# Editing a minibinder against a PTS lactose/cellobiose transporter subunit IIA

The target was PTS lactose/cellobiose transporter subunit IIA from Lachnospiraceae.

Target sequence: MEGLELICFNIISSVGMAKSSYVEAMRAAAKGDYEESAAKMKEGDGYYSKGHDAHLELLSNEANGAELNAGVILMHAEDQMMAAETVRLMAEENIKLYRKIQELEGR

Starting binder: GDDDPRDLVRRLATAIDEVMDLVLDALERSGIRSREDMREIQRAVVDFLSAAIDALDSPELDEESVEKVERGVEKLKDFVRSIAQ

Folding the sequences together gives this model.
């Protein structure tokens, strides 16, 4: 039980850092710093992967019969994973927009 | 001019920034609380951004395309606010 809650908090922390990195990537692109933007996207993907891997391991444990009273904290962790995915999708497309704007303005 | 392509591009960027700020704020506050609502947000955001980028890539970027995207911003704002509490 306590180990499961710790894993959920680690998921939340890791994907929270991913979300922050993706926001920073968008802000860097808005300033025209595409090298920093790409670095922050890669950093975010690293954090997201750590949370995602911990989540997969946790689901593997559930399949082994530890039907879980992790309920609320696990649902929260999964919501935060989805939030980080949402921010990543926004960042990918928004960075394309900033590049397009600079192409049109800088010609 | 009235239909300066650079002005249209700036309006699209503004619309996108508004949606981003709204969604980021909702995710920070208490967030979206169901997987279905989160998936709907993801789909709506991707569809919105793709439409905006397609408008920019169109050889005939025009006022109607930009207004359509701007109306989409208002619909998405209403949707996000209705499910983010």
């Amino acid at each position: 039980m306590e180990g499961l809650e710790l894993i959920c908090f680690n998921i939340i922390s890791s994907v929270g850092m991913a979300k922050s990195s993706y926001v920073e990537a968008m802000r860097a692109a808005a300033k025209g710093d595409y090298e920093e933007s790409a670095a922050k996207m890669k950093e975010g993907d690293g954090y997201y992967s750590k949370g995602h891997d911990a989540h997969l391991e946790l689901l593997s444990n559930e399949a082994n019969g530890a039907e879980l009273n992790a309920g609320v904290i696990l649902m929260h962790a999964e919501d935060q994973m989805m939030a980080a995915e949402t921010v990543r999708l926004m960042a990918e497309e928004n960075i394309k927009l900033y590049r397009k704007i600079q192409e049109l303005e800088g010609r | 001019g009235d239909d300066d392509p650079r002005d249209l591009v700036r309006r699209l960027a503004t619309a996108i920034d508004e949606v981003m700020d709204l969604v980021l704020d909702a995710l920070e506050r208490s967030g979206i609380r169901s997987r279905e609502d989160m998936r709907e947000i993801q789909r709506a955001v991707v569809d919105f951004l793709s439409a905006a980028i397609d408008a920019l890539d169109s050889p005939e970027l025009d006022e109607e395309s930009v207004e359509k995207v701007e109306r989409g911003v208002e619909k998405l704002k209403d949707f996000v606010r209705s499910i983010a509490q």

All structures here were modeled, and the binding outcomes drawn from them are predictions, not measurements.

## A13L + M38L + Q42V + L49F

The calculation disfavored A13L + M38L + Q42V + L49F, so the starting design remained the template. These hydrophobic replacements fell in binder helices 1 and 2. Neither design docked convincingly, leaving no contacts to explain the difference.

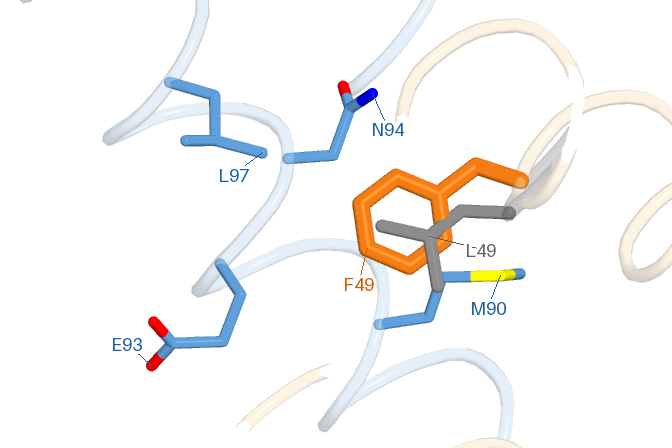
L49F near target Met90, Glu93, Asn94 and Leu97, with the old binder overlaid on the new pose (old side chain gray, new orange, target blue). Only one of the repeated predictions is pictured each time, with dashes for its possible hydrogen bonds; the text goes by what most predictions agree on, which may be fewer bonds.

## D21E

D21E was predicted to be tolerated, without gain. It lengthened an acidic side chain in helix 1, but the pose stayed uncertain and the template unchanged.

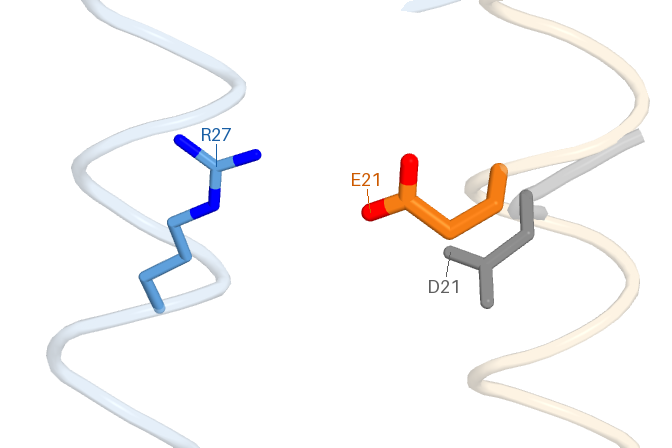
D21E beside target Arg27.

## M20T + L24E + L27Q + M38H

With M20T + L24E + L27Q + M38H, predicted affinity increased greatly, and a credible pose appeared. In binder helix 1, Thr20 lay against target Met26 and Arg27 and hydrogen-bonded to Asn94 and Tyr98. Binder Glu24 met target Val23 and formed a salt bridge with Arg27, while binder Gln27 rested on target Lys19. From helix 2, His38 contacted target Met82 and Ala83, hydrogen-bonding to the Met82 backbone and Thr86.

Polar groups need specific partners, so replacing greasy side chains may have helped fix one orientation, though no edit could be credited alone. This variant became the template.

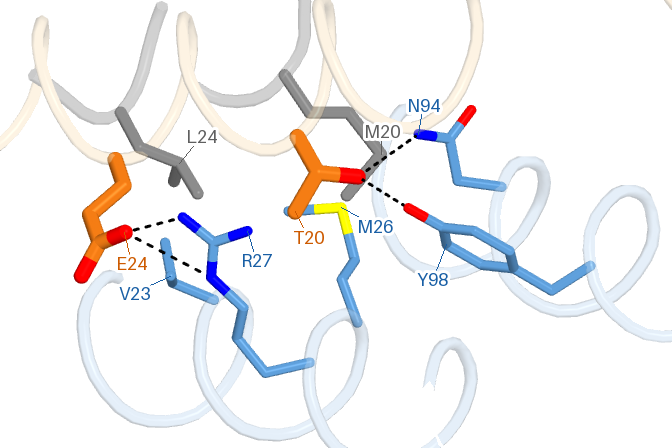
M20T and L24E near target Val23, Met26, Arg27, Asn94 and Tyr98, with the old binder overlaid on the new pose.

## V19L + E24A + Q42A + F48I

V19L + E24A + Q42A + F48I was expected to hurt and was dropped. Binder Val19 (helix 1) and Phe48 (helix 2) had both touched target Met90; their replacements did not. Binder Ala24 kept target Val23 but could not pair with Arg27, and binder Ala42 lost the hydrogen bond to target Thr86. Any of these losses could have contributed.

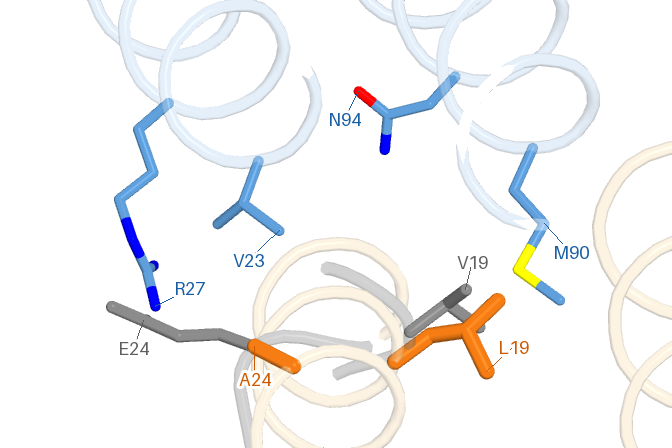
E24A and V19L with target Val23, Arg27, Met90 and Asn94.

## V9L

Computed binding went down with V9L, and the template kept valine. The longer helix 1 side chain still met target Ile101 and Leu104 but traded Glu105 for Leu97. Farther away, binder Val23 and Phe48 lost target Met26 and Met90, respectively, suggesting that the extra carbon unsettled the fit in this background.

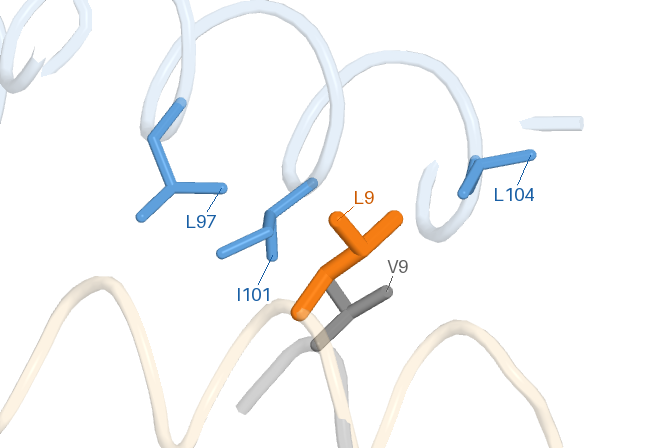
V9L with target Leu97, Ile101 and Leu104, the old binder overlaid on the new pose.

## E28R

E28R was strongly favored by the calculation and entered the template. Neither side chain at this helix 1 position made lasting contact with the target. Elsewhere, binder His38 and the Arg33 backbone gained hydrogen bonds to target Asp79, and binder Val45 reached target Leu89. The effect seemed indirect, perhaps because a more positive binder suited the acidic patch around Asp79.

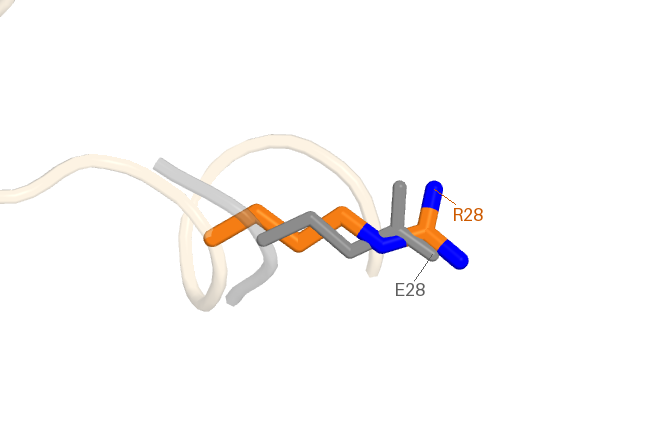
E28R, with no target residue close enough to draw.

## T20I + G31I + S34I + H38F

T20I + G31I + S34I + H38F was predicted to be severely damaging and was discarded. The model no longer settled on a pose. Binder Ile20 and Phe38 lacked the polar groups that had bonded to target Asn94, Tyr98 and Asp79, a plausible cause. Isoleucines at the end of helix 1 and in the following loop might also have strained the turn.

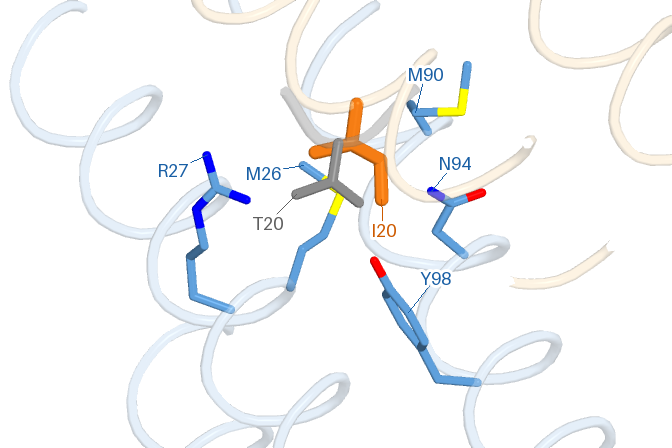
T20I near target Met26, Arg27, Met90, Asn94 and Tyr98, with the variant overlaid on the earlier pose.

## V9L + E24L + I32V + E36A

Predicted affinity increased with V9L + E24L + I32V + E36A, making this the template. Here binder Leu9 kept all of valine's partners: target Ile101, Leu104 and Glu105. Binder Leu24 gave up the salt bridge but lay against target Lys19 and Val23, and binder Gln27 gained hydrogen bonds to Lys19 and the Ala83 backbone.

Binder Val32 withdrew from target His76 and Asp79, while E36A removed a helix 2 charge that had no steady partner. Since V9L alone had been disfavored, its companions probably supplied the gain or changed how leucine fitted.

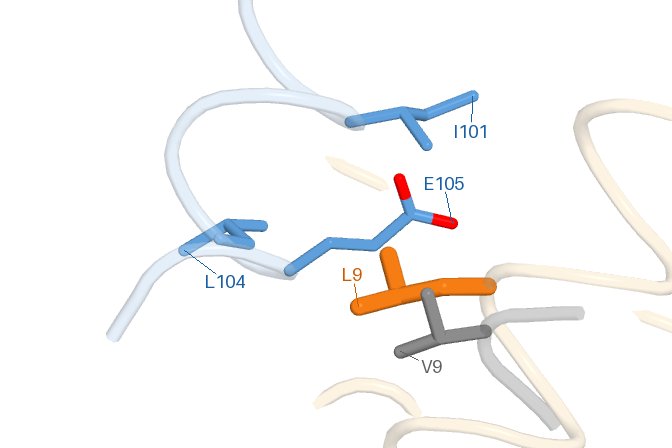
V9L with target Ile101, Leu104 and Glu105.

## I16D + Q27L + R33L + A52I

Computed binding fell sharply with I16D + Q27L + R33L + A52I, and the template stood. Binder Ile16, in helix 1, had covered target Asn94, Leu97 and Tyr98; aspartate reached only Leu97 and placed a charge against that greasy side chain. Binder Leu27 could not make glutamine's side-chain hydrogen bonds. The loop residue Leu33 bonded through its backbone to target Asp79, but binder Arg35 lost its salt bridge there. In helix 2, Ile52 found no partner beyond alanine's, target Leu97.

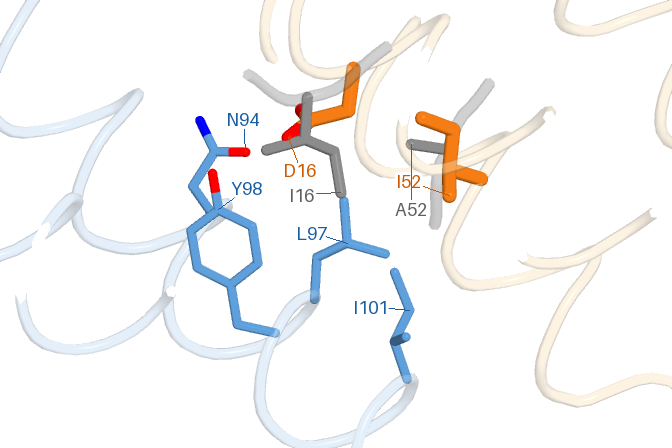
I16D and A52I with target Asn94, Leu97, Tyr98 and Ile101.

## I16V + Q27L + H38Q + A52V

The calculation heavily disfavored I16V + Q27L + H38Q + A52V, which was set aside. Binder Val16 also lost target Asn94 and Tyr98, so hydrophobicity alone apparently could not preserve that fit. Binder Leu27 again lacked the hydrogen bonds, binder Gln38 kept target Met82 but left Asp79, and binder Val52 merely retained target Leu97.

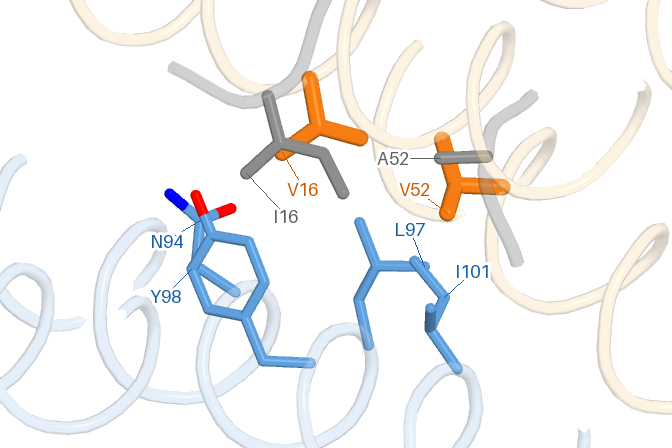
I16V and A52V with target Asn94, Leu97, Tyr98 and Ile101.

## L9Y + G31Q + R35P + V45A

L9Y + G31Q + R35P + V45A was expected to hurt badly and was not kept. The pose shifted, with the bulky binder Tyr9 reaching target Leu97 and Lys100 and leaving Glu105. Binder Gln31 picked up target His76. In helix 2, Pro35 touched target Met75 but forfeited arginine's salt bridges to Glu78 and Asp79, while Ala45 only grazed target Thr86 and Met90, where valine had nestled.

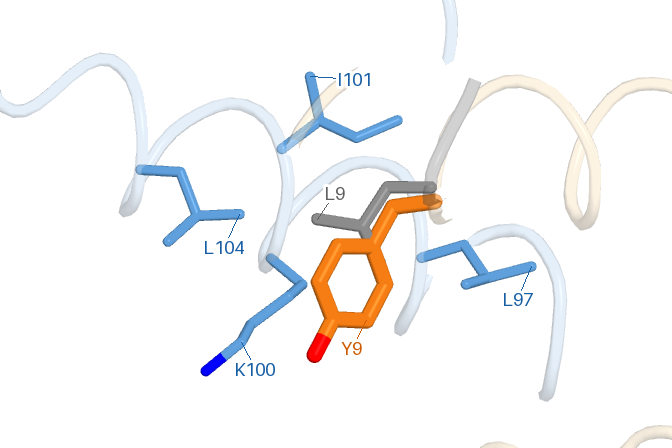
L9Y with target Leu97, Lys100, Ile101 and Leu104, the old binder overlaid on the new pose.

## V19S + T20V + H38F + Q42K

Predicted affinity decreased steeply with V19S + T20V + H38F + Q42K, so the template was retained. Binder Val20, shaped like threonine but without its hydroxyl, kept target Met26 and lost Met90 and the Asn94 hydrogen bond. Binder Ser19 stayed marginal, and binder Lys42 lost the bond to target Thr86. Binder Phe38 added contact with target Ala83, yet nearby binder Arg35 lost its Asp79 salt bridge. The added packing apparently could not offset the losses.

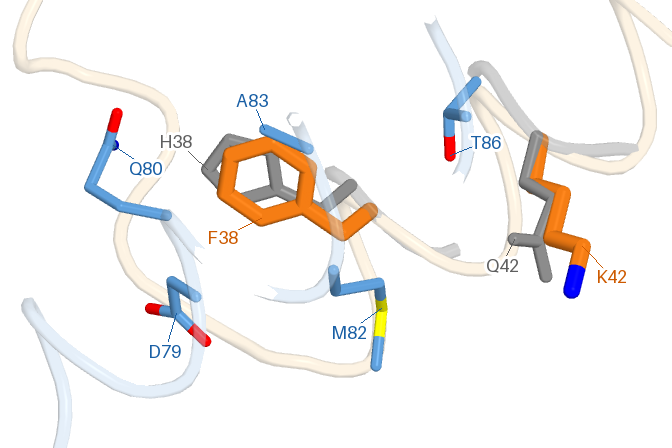
H38F and Q42K with target Asp79, Gln80, Met82, Ala83 and Thr86.

## Q42E

Q42E left computed binding about level, and the template kept glutamine. Glutamate at this helix 2 position only brushed target Thr86, suggesting that the former hydrogen bond was dispensable.

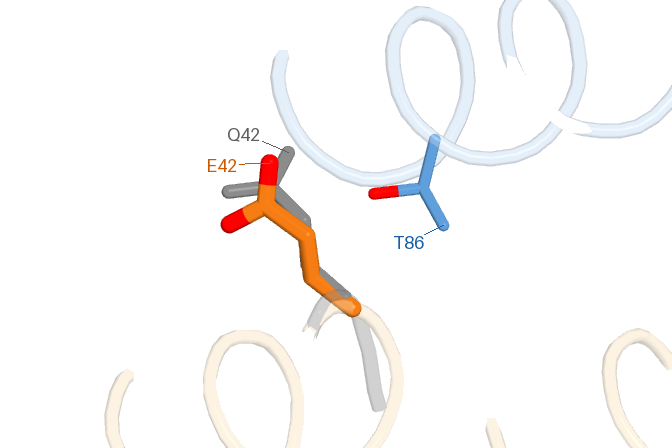
Q42E beside target Thr86.

## R35A

R35A was predicted to be highly damaging and was rejected. Binder Arg35 had paired with target Glu78 and Asp79 and leaned on Met82; with alanine, no reliable pose remained. This lone edit marked the long, positive side chain as a likely anchor.

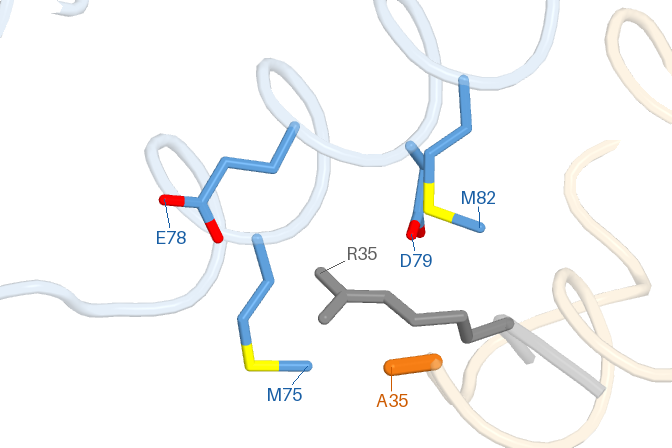
R35A with target Met75, Glu78, Asp79 and Met82.

## L12Y + I16L + G31F + V45T

The calculation strongly disfavored L12Y + I16L + G31F + V45T, leaving the template in place. In helix 1, Tyr12 and Phe31 found target Leu97 and Gln80, respectively. But binder Leu16, despite being isoleucine's isomer, lost target Asn94 and Tyr98, and the more polar binder Thr45 lost target Met90. Side-chain shape at 16 may again have mattered.

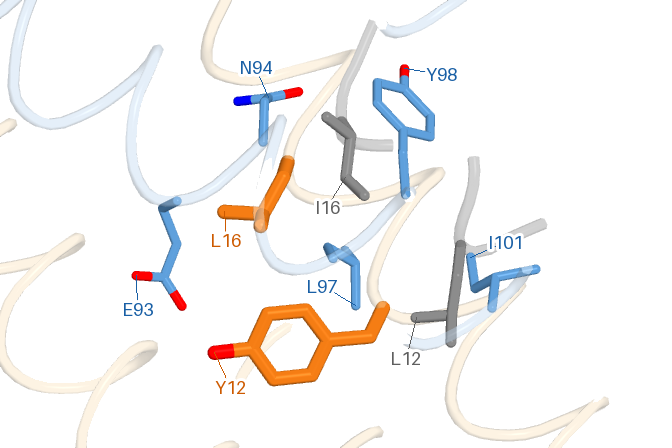
I16L and L12Y with target Glu93, Asn94, Leu97, Tyr98 and Ile101.

## G1S

G1S was predicted to be neutral and was not adopted. Neither residue engaged the target from the binder's N-terminal loop.

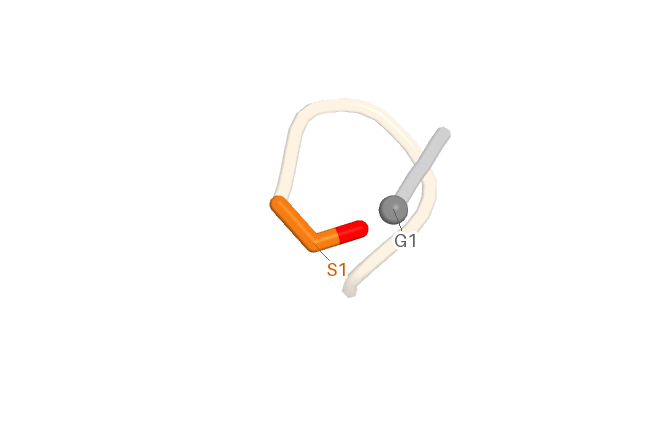
G1S, with no target residue near enough to show.

## A13R + Q27L + F79Y + I83L

Computed binding went down with A13R + Q27L + F79Y + I83L, which was not carried forward. Binder Arg13, in helix 1, gained a salt bridge to target Glu105 and a hydrogen bond to the Ala30 backbone. However, binder Leu27 lost glutamine's hydrogen bonds, and binder Arg35 lost its salt bridges, which probably outweighed those gains. The helix 3 edits, at 79 and 83, made no steady target contact.

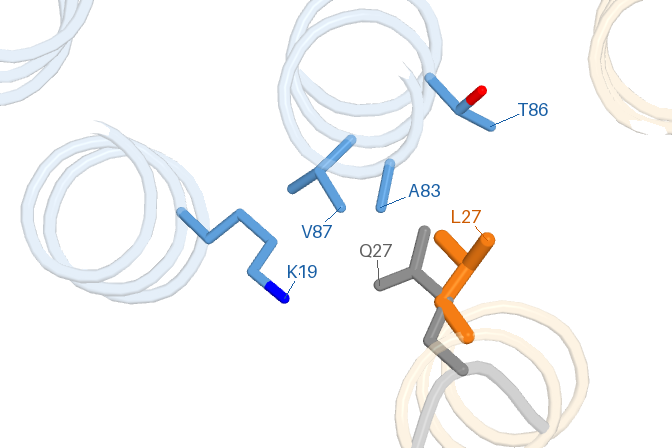
Q27L with target Lys19, Ala83, Thr86 and Val87.

## The resulting design

The best design was the template established by V9L + E24L + I32V + E36A. Relative to the start it carried V9L + M20T + L27Q + E28R + I32V + E36A + M38H, with position 24 back at leucine. Its interface was confidently modeled and its predicted binding far better.

Final binder: GDDDPRDLLRRLATAIDEVTDLVLDAQRRSGVRSRADHREIQRAVVDFLSAAIDALDSPELDEESVEKVERGVEKLKDFVRSIAQ

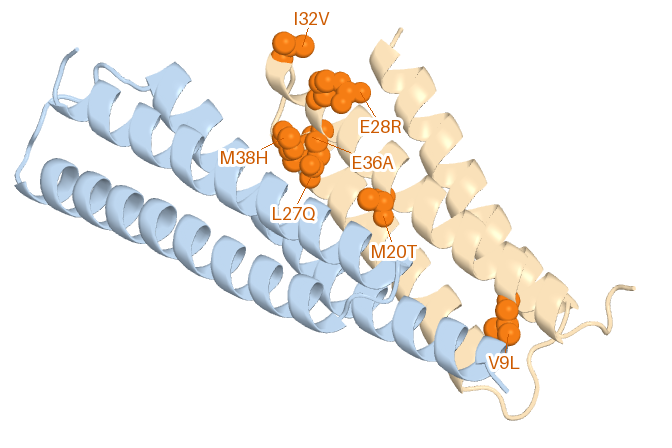
The final complex, target pale blue and binder pale orange, with side chains that differ from the start as orange spheres.

## What the predictions favor

The predictions favored a binder laying helices 1 and 2 across the target's helices. The best-supported requirement was binder Arg35 facing target Glu78 and Asp79. Binder Arg28 also helped, apparently indirectly.

Aliphatic binder residues covered the hydrophobic stretch: Leu9 on target Ile101 and Leu104, Ile16 on Leu97 and Tyr98, Val23 and Val45 on Met90, Leu49 on Leu89, and Ala52 and Leu56 on Leu97. Binder Leu24 covered target Val23, though valine at 9 and glutamate at 24 had also supported a pose.

Polar binder residues appeared to set the register: Thr20 with target Asn94, Gln27 with Lys19 and the Ala83 backbone, and His38 beside Asp79 and Met82. Binder Asp17 and Asp21 added bonds to target Tyr98 and Arg27, respectively, while position 42 accepted glutamine or glutamate.

The calculations argued against removing Arg35, replacing Ile16, making positions 20, 27 or 38 hydrophobic, shrinking or polarizing Val45, and enlarging Ala52. Except for Arg35, those cautions came from combined edits, so each remains an inference.